Engineer: A tryptophan follows a pair of prolines in a loop of our target, a bacterial SUF system Fe-S cluster assembly protein. The binder is a nanobody, numbered sequentially rather than by an antibody scheme.

Target: MDGSEDNGNQKSTVPNHTQICDEPEATGNGNSNLRNDIIAALREVYDPEIPLNVYDLGLIYKISVRPNCDVSIDMTLTSPNCPVAGSLPGEVESAAQSVDGVGKVSVDLVWDPPWDMDRMGEAAKLQLGLL

Starting nanobody: EVQLVESGGGLVQAGESLRLSCAASGSTSPATVMGWYRQPPGKQREGVAAILKTGSADYAESVKGRFAISKANAKNTVYLQMNSLRPEDTAVYYCKVWIGGRWYWGQGTQVTVSS

This is the structural model for those sequences.
Amino acid sequence: MDGSEDNGNQKSTVPNHTQICDEPEATGNGNSNLRNDIIAALREVYDPEIPLNVYDLGLIYKISVRPNCDVSIDMTLTSPNCPVAGSLPGEVESAAQSVDGVGKVSVDLVWDPPWDMDRMGEAAKLQLGLL
Amino acid sequence: EVQLVESGGGLVQAGESLRLSCAASGSTSPATVMGWYRQPPGKQREGVAAILKTGSADYAESVKGRFAISKANAKNTVYLQMNSLRPEDTAVYYCKVWIGGRWYWGQGTQVTVSS
Repeated sequence: MDGSEDNGNQKSTVPNHTQICDEPEATGNGNSNLRNDIIAALREVYDPEIPLNVYDLGLIYKISVRPNCDVSIDMTLTSPNCPVAGSLPGEVESAAQSVDGVGKVSVDLVWDPPWDMDRMGEAAKLQLGLL
Repeated sequence: EVQLVESGGGLVQAGESLRLSCAASGSTSPATVMGWYRQPPGKQREGVAAILKTGSADYAESVKGRFAISKANAKNTVYLQMNSLRPEDTAVYYCKVWIGGRWYWGQGTQVTVSS
């Protein structure tokens, strides 16, 4: 077992690629890969007004990981008139870009459907003490 | 030293209405999350309604259609209009607000609904 950053040892008993980006999240085992690392990173990005991270708040509508490891994220804000609309997408992009193995990250701000509190799961609402 | 002042509680008969008010003082920051909770006699505190600075609101299933939460952002005040009150609504009602990065609780106001 070498300690190299690059697992360049091709003598493994499983002759597979050592770095393969996620396929769609359909498998029951499926979110242990790059997508999960991206989600963990997004959980470190907080909304400036509501005390919850952007992922658990339901602001992230879609995370797409391509075979070349490029990542596309669709997200929204709690209001179209949010005063930080210019900065939060950049924070999301930076967090996703910080994940090892991620290629090019693009973040799109979308407004349809509009965000509402139903996008938070019951556990997130309880964490905020809302219900 | 944010302080929350609740008012509007009291004794009413079933079917009547009350309006609760909770005003936050001691802060120049706006409240971004505001809500009402209640503690019925002998039970744990439970959520009733919440409203965001944006106006987006949510309710416990047991009060939907009867209670309405509203706010006055300029006054850092949240209201709870309680219509068609039932004896089961008897509880101490508390407001809770998120201001300046912290949660604050009110002292509670008693609502008693007699049959």

What kind of evidence do we have?

Analyst: Every structure and every effect on binding comes from a model, with nothing measured. Each design is compared with the template, the best sequence so far.

Engineer: What does L52R do, in the binder's CDR2?

Analyst: It is predicted to weaken binding. Neither the start nor this variant docks reliably, so there are no contacts to explain why. The start remains the template.

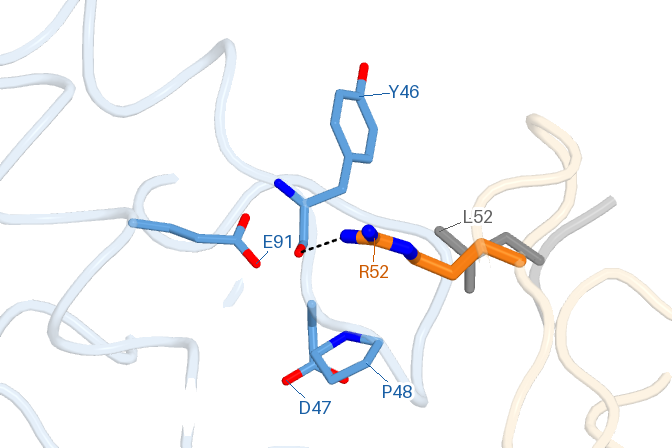
L52R near target Y46, D47, P48 and E91, with the old binder laid onto the new pose; close-ups show old side chains gray, new ones orange and target residues blue. Dashes in these pictures mark polar contacts in a single prediction; the text goes by what most predictions agree on, which may be fewer bonds.

Engineer: And L52F?

Analyst: That is computed to be unfavorable too. The ring keeps the position hydrophobic, but the placement stays uncertain and the cause unclear. Leucine stays.

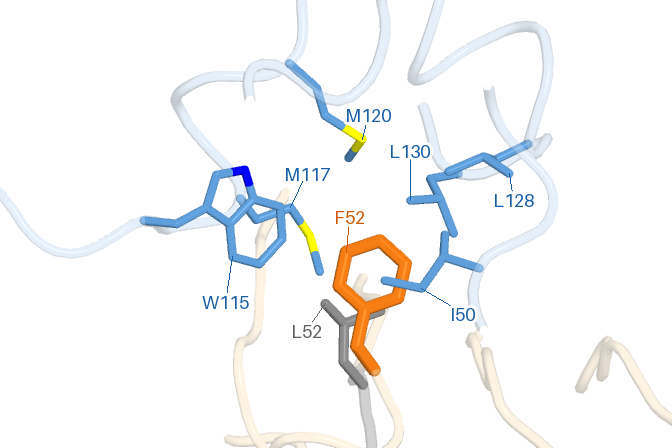
L52F with target I50, W115, M117 and L128.

Engineer: What about S56M, further along CDR2?

Analyst: It is predicted to strengthen binding and becomes the template. A well-defined complex now appears, with methionine lying against target W115, D116 and M117. Its long, flexible, nonpolar side chain plausibly covers that surface as a small, polar serine cannot.

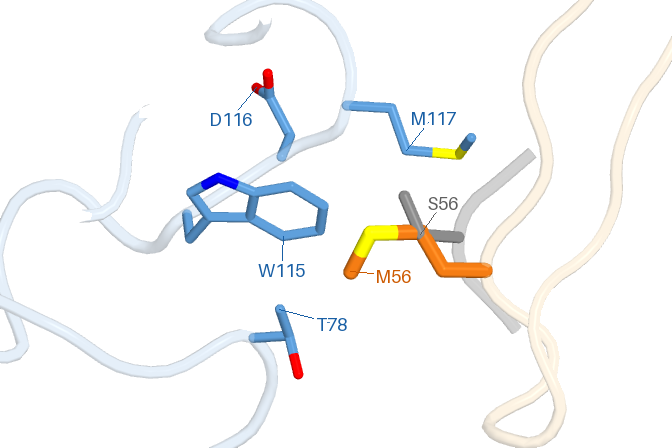
S56M with target T78, W115, D116 and M117.

Engineer: How does L52Y fare on this template?

Analyst: It is predicted to bind far more weakly and is dropped. Leucine nestles against target I50, W115 and M117, whereas tyrosine leaves the docking uncertain. A rigid ring with a hydroxyl may fit that greasy patch poorly.

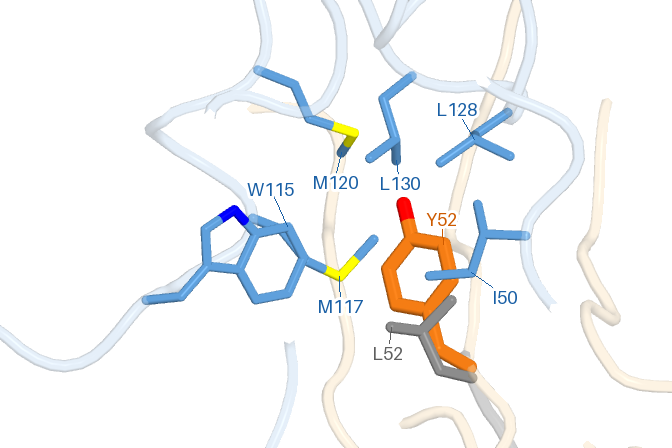
L52Y laid onto the earlier design's pose, with target I50, W115 and M117.

Engineer: What if A50F/L52F/D58T come together in CDR2?

Analyst: They are predicted to impair binding severely, so the template stands. There, binder A50 touches target L130, L52 meets the hydrophobic patch, and D58 contacts target M117 and L130 and pairs with K125, despite the like charge of D118 nearby. The variant has no dependable placement. Crowding or the missing salt bridge could be responsible, but the swaps cannot be separated.

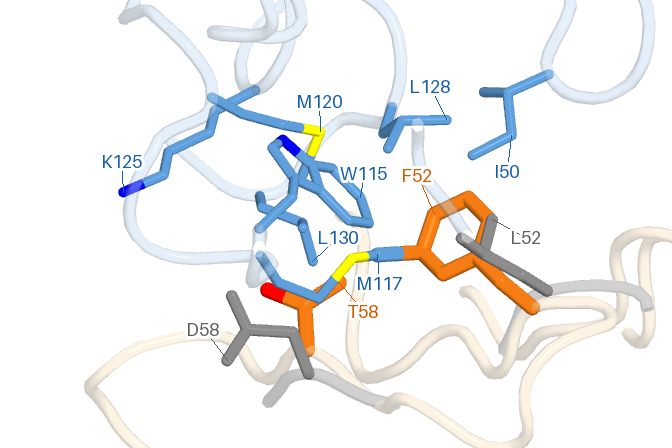
L52F and D58T with target I50, W115, M117, K125 and L130.

Engineer: And L52I/K53H/Y59D, in the same loop?

Analyst: This design is predicted to bind more tightly, and all three swaps carry forward. Isoleucine keeps leucine's contacts with target I50, W115 and M117. Histidine trades lysine's salt bridge to target E49 for packing against E49 and I50 and a hydrogen bond to T78. D59 grazes target L130, where tyrosine had no lasting contact, and binder D58 slips off M117 and L130. Histidine's compact, polar ring may suit this mixed surface, though no swap can take sole credit.

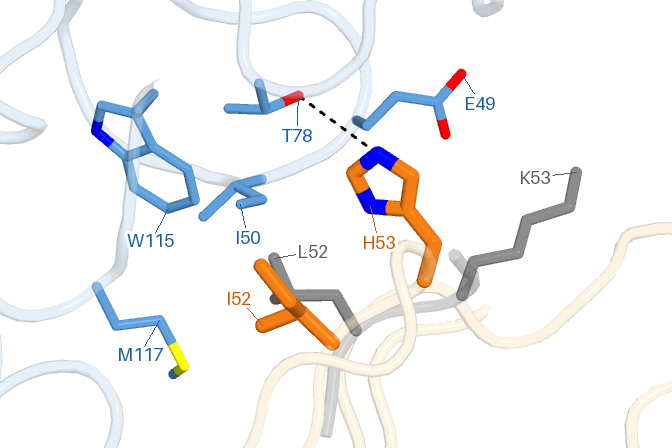
L52I and K53H with target E49, I50, T78, W115 and M117.

Engineer: What happens with I52W?

Analyst: It is computed to be highly unfavorable, and isoleucine stays. The fit against target I50, W115 and M117 gives way to an unresolved placement. With phenylalanine and tyrosine also faring poorly, the likely problem is aromatic bulk.

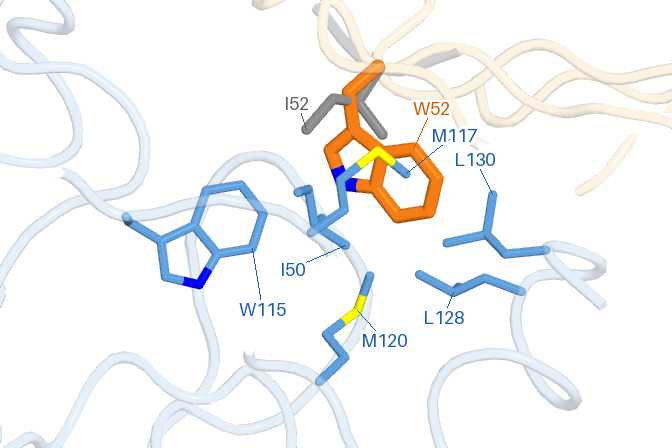
I52W laid onto the earlier design's pose, with target I50, W115 and M117.

Engineer: How about M34A, in CDR1?

Analyst: It is predicted to strengthen binding greatly and joins the template. Neither residue holds a contact with the target, so the effect looks indirect. Binder framework residue Y37 gains a hydrogen bond to the backbone of target Q127, and D58 regains L130. Meanwhile I52 leaves target M117, D58 loses its bridge to K125, and binder W103 leaves L128. The smaller side chain may let the loops settle differently, but the contacts do not explain the size of the gain.

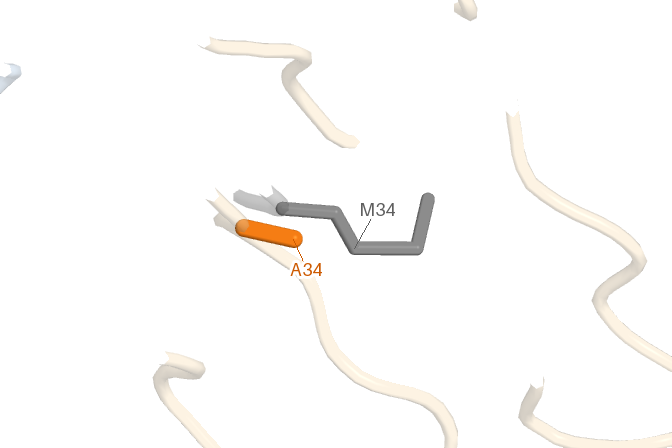
M34A, with no target residue close enough to be drawn.

Engineer: What comes of T54R/A57V/D59S in CDR2?

Analyst: The set is predicted to weaken binding sharply and is not kept. Arginine loses threonine's light touch on target T78 and S79, serine loses aspartate's on L130, and valine skims M117 as alanine does. The binder shifts: H53 moves from target I50 toward T78 and S79, I52 regains M117, D58 leaves L130, and the Y37 hydrogen bond disappears. Any of the swaps could drive that.

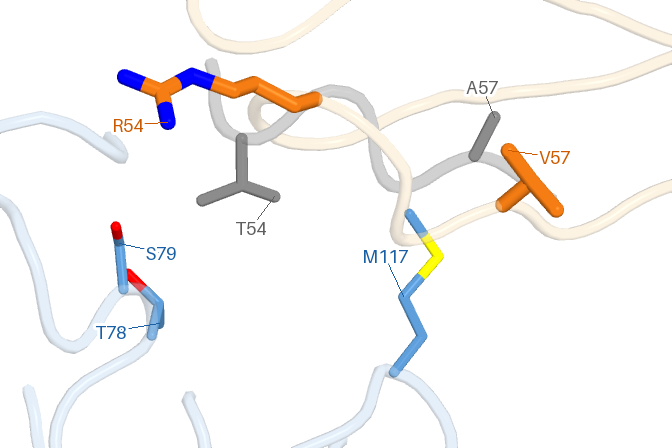
T54R and A57V with target T78, S79 and M117.

Engineer: And A57K alone?

Analyst: It is predicted to bind much more weakly, so alanine stays. Both residues only brush target M117. Elsewhere, the contacts shed with M34A return, including the K125 salt bridge, and Y37 loses its bond to Q127. A larger residue here may disturb how the binder sits.

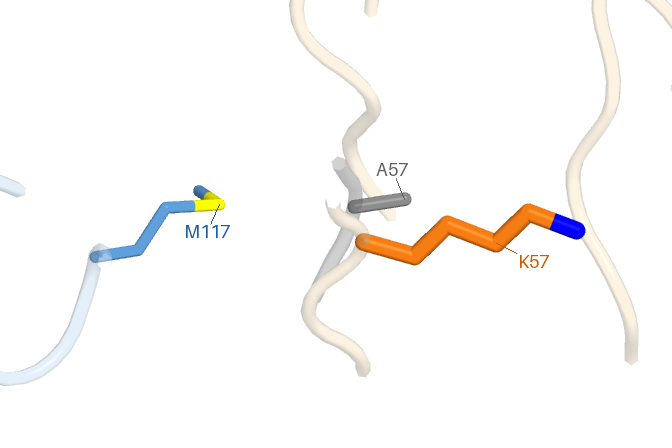
A57K with target M117.

Engineer: What does A50K do?

Analyst: It is predicted to impair binding heavily and is set aside. Alanine tucks against target L128 and L130, while lysine yields no trustworthy complex. A long, charged side chain is probably hard to accommodate against those leucines.

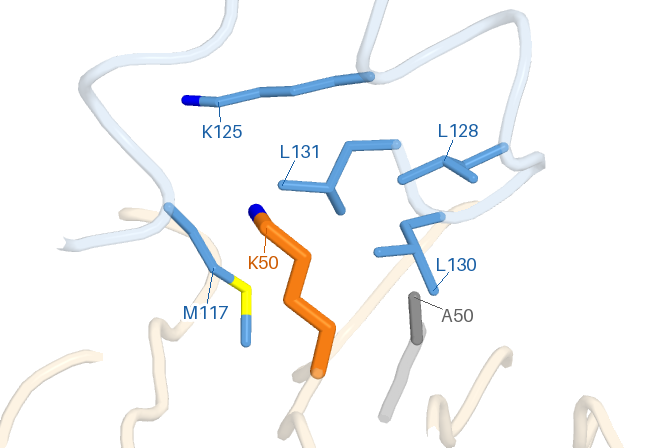
A50K with target M117, K125, L128 and L130.

Engineer: Over in CDR3, what about W103F?

Analyst: It is computed to be strongly unfavorable, so tryptophan is retained. Both rings rest on target P51, and the contacts leave the loss unexplained. The broader indole may cover proline better or support the binder's own loop.

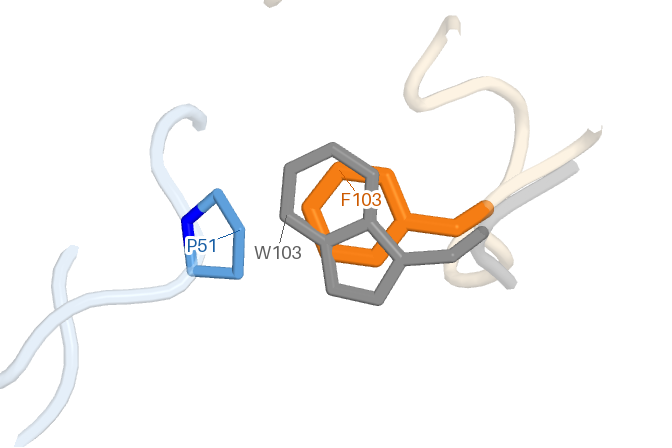
W103F with target P51.

Engineer: How does T32I/A50G/I52V do, across CDR1 and CDR2?

Analyst: It is predicted to bind far more weakly, leaving the template unchanged. Binder T32 lies against target E49 and hydrogen-bonds to its backbone, which isoleucine's side chain cannot do. Glycine removes the methyl facing target L128 and L130, and valine shortens the side chain against I50 and W115. The docking becomes uncertain, and any of these losses might contribute.

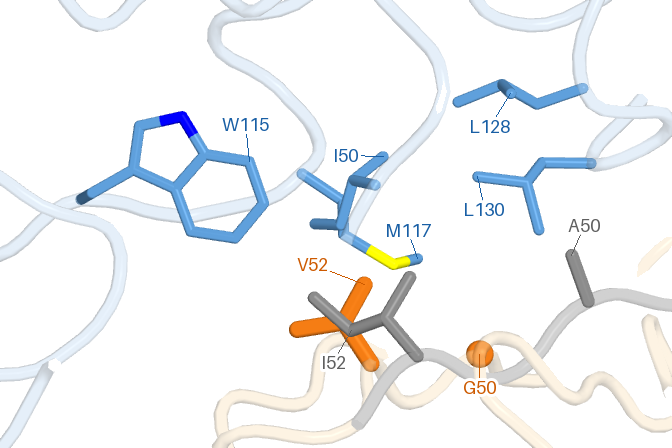
I52V and A50G with target I50, W115, L128 and L130.

Engineer: And T32Q/D59G/W98F, one in each CDR?

Analyst: Together they are predicted to weaken binding, and none is adopted. Glutamine still hydrogen-bonds to target E49 but lacks threonine's packing and backbone bond. Glycine stays marginal at L130, and phenylalanine meets P51 as tryptophan does. A looser fit at E49 is one possible cause.

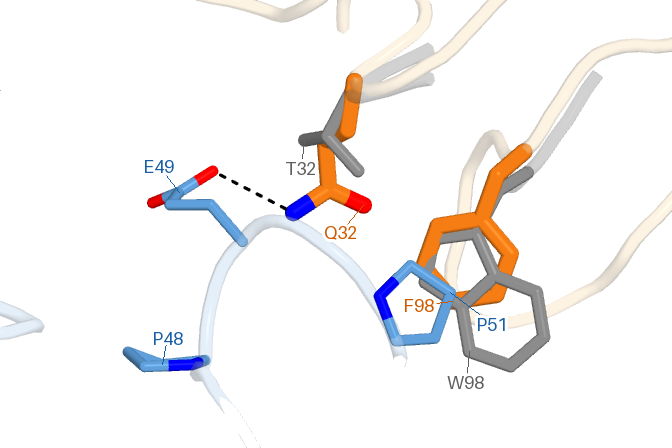
T32Q and W98F with target P48, E49 and P51.

Engineer: What about H53R, back in CDR2?

Analyst: It is computed to be unfavorable, so histidine stays. Arginine keeps contact with target E49 and adds a salt bridge, but gives up I50. Since lysine also forms that bridge in an earlier, lesser template, fitting both residues seems to matter more than pairing charges.

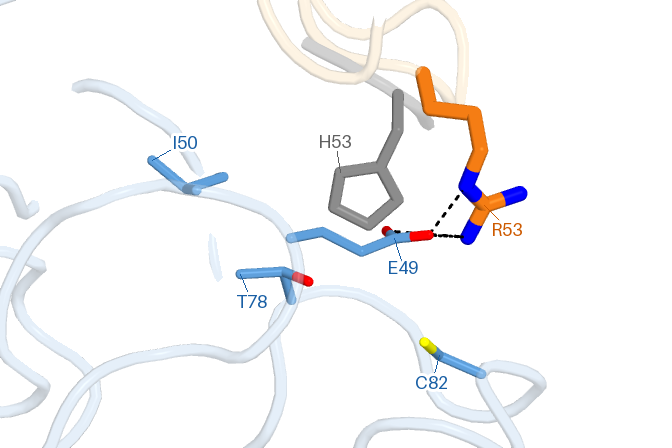
H53R with target E49, I50, T78 and C82.

Engineer: And A57T/D59Y/W98Y?

Analyst: That design is predicted to impair binding greatly and is discarded. The swapped positions keep their contacts: faint ones with target M117 and L130 for 57 and 59, and packing against P51 for 98. Binder I52 gains M117, T54 gains T78, and D58 moves from D118 to pair with K125, yet Y37 again loses Q127. This echoes A57K, though the other swaps may contribute.

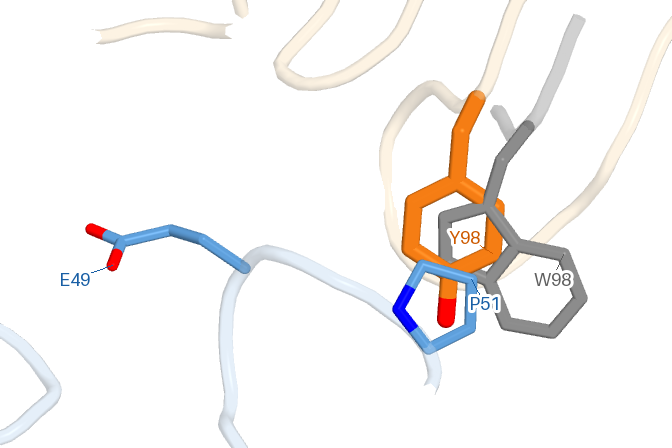
W98Y with target E49 and P51.

Engineer: Which design comes out best overall?

Analyst: The one carrying M34A/L52I/K53H/S56M/Y59D. It is predicted to bind far more tightly than the start, with a confidently modelled interface.

Its sequence: EVQLVESGGGLVQAGESLRLSCAASGSTSPATVAGWYRQPPGKQREGVAAIIHTGMADDAESVKGRFAISKANAKNTVYLQMNSLRPEDTAVYYCKVWIGGRWYWGQGTQVTVSS

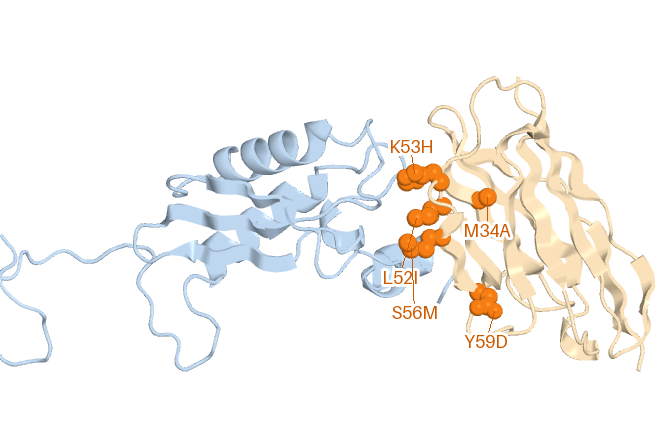
The whole final complex, with the target pale blue, the binder pale orange and side chains that differ from the start as orange spheres.

Engineer: So what does this target want from a binder?

Analyst: The predictions favor closely fitted, largely nonpolar contacts. In CDR2, that means methionine at 56 across target W115, D116 and M117, a medium aliphatic residue at 52 against I50 and W115, and alanine at 50 against L128 and L130, with D58 also touching L130. The target loop from E49 to P51 is held by binder T32 hydrogen-bonding to the E49 backbone, V33 against I50, H53 spanning E49 and I50, and tryptophans 98 and 103 on P51. Alanine is favored at 34 and 57, and both accompany the hydrogen bond from binder Y37 to the Q127 backbone.

The predictions argue against aromatics or arginine at 52, lysine at 50 or 57, and trimming W103 to phenylalanine. Salt bridges alone are a poor guide, since those to target E49 and K125 also appear in designs predicted to bind more weakly.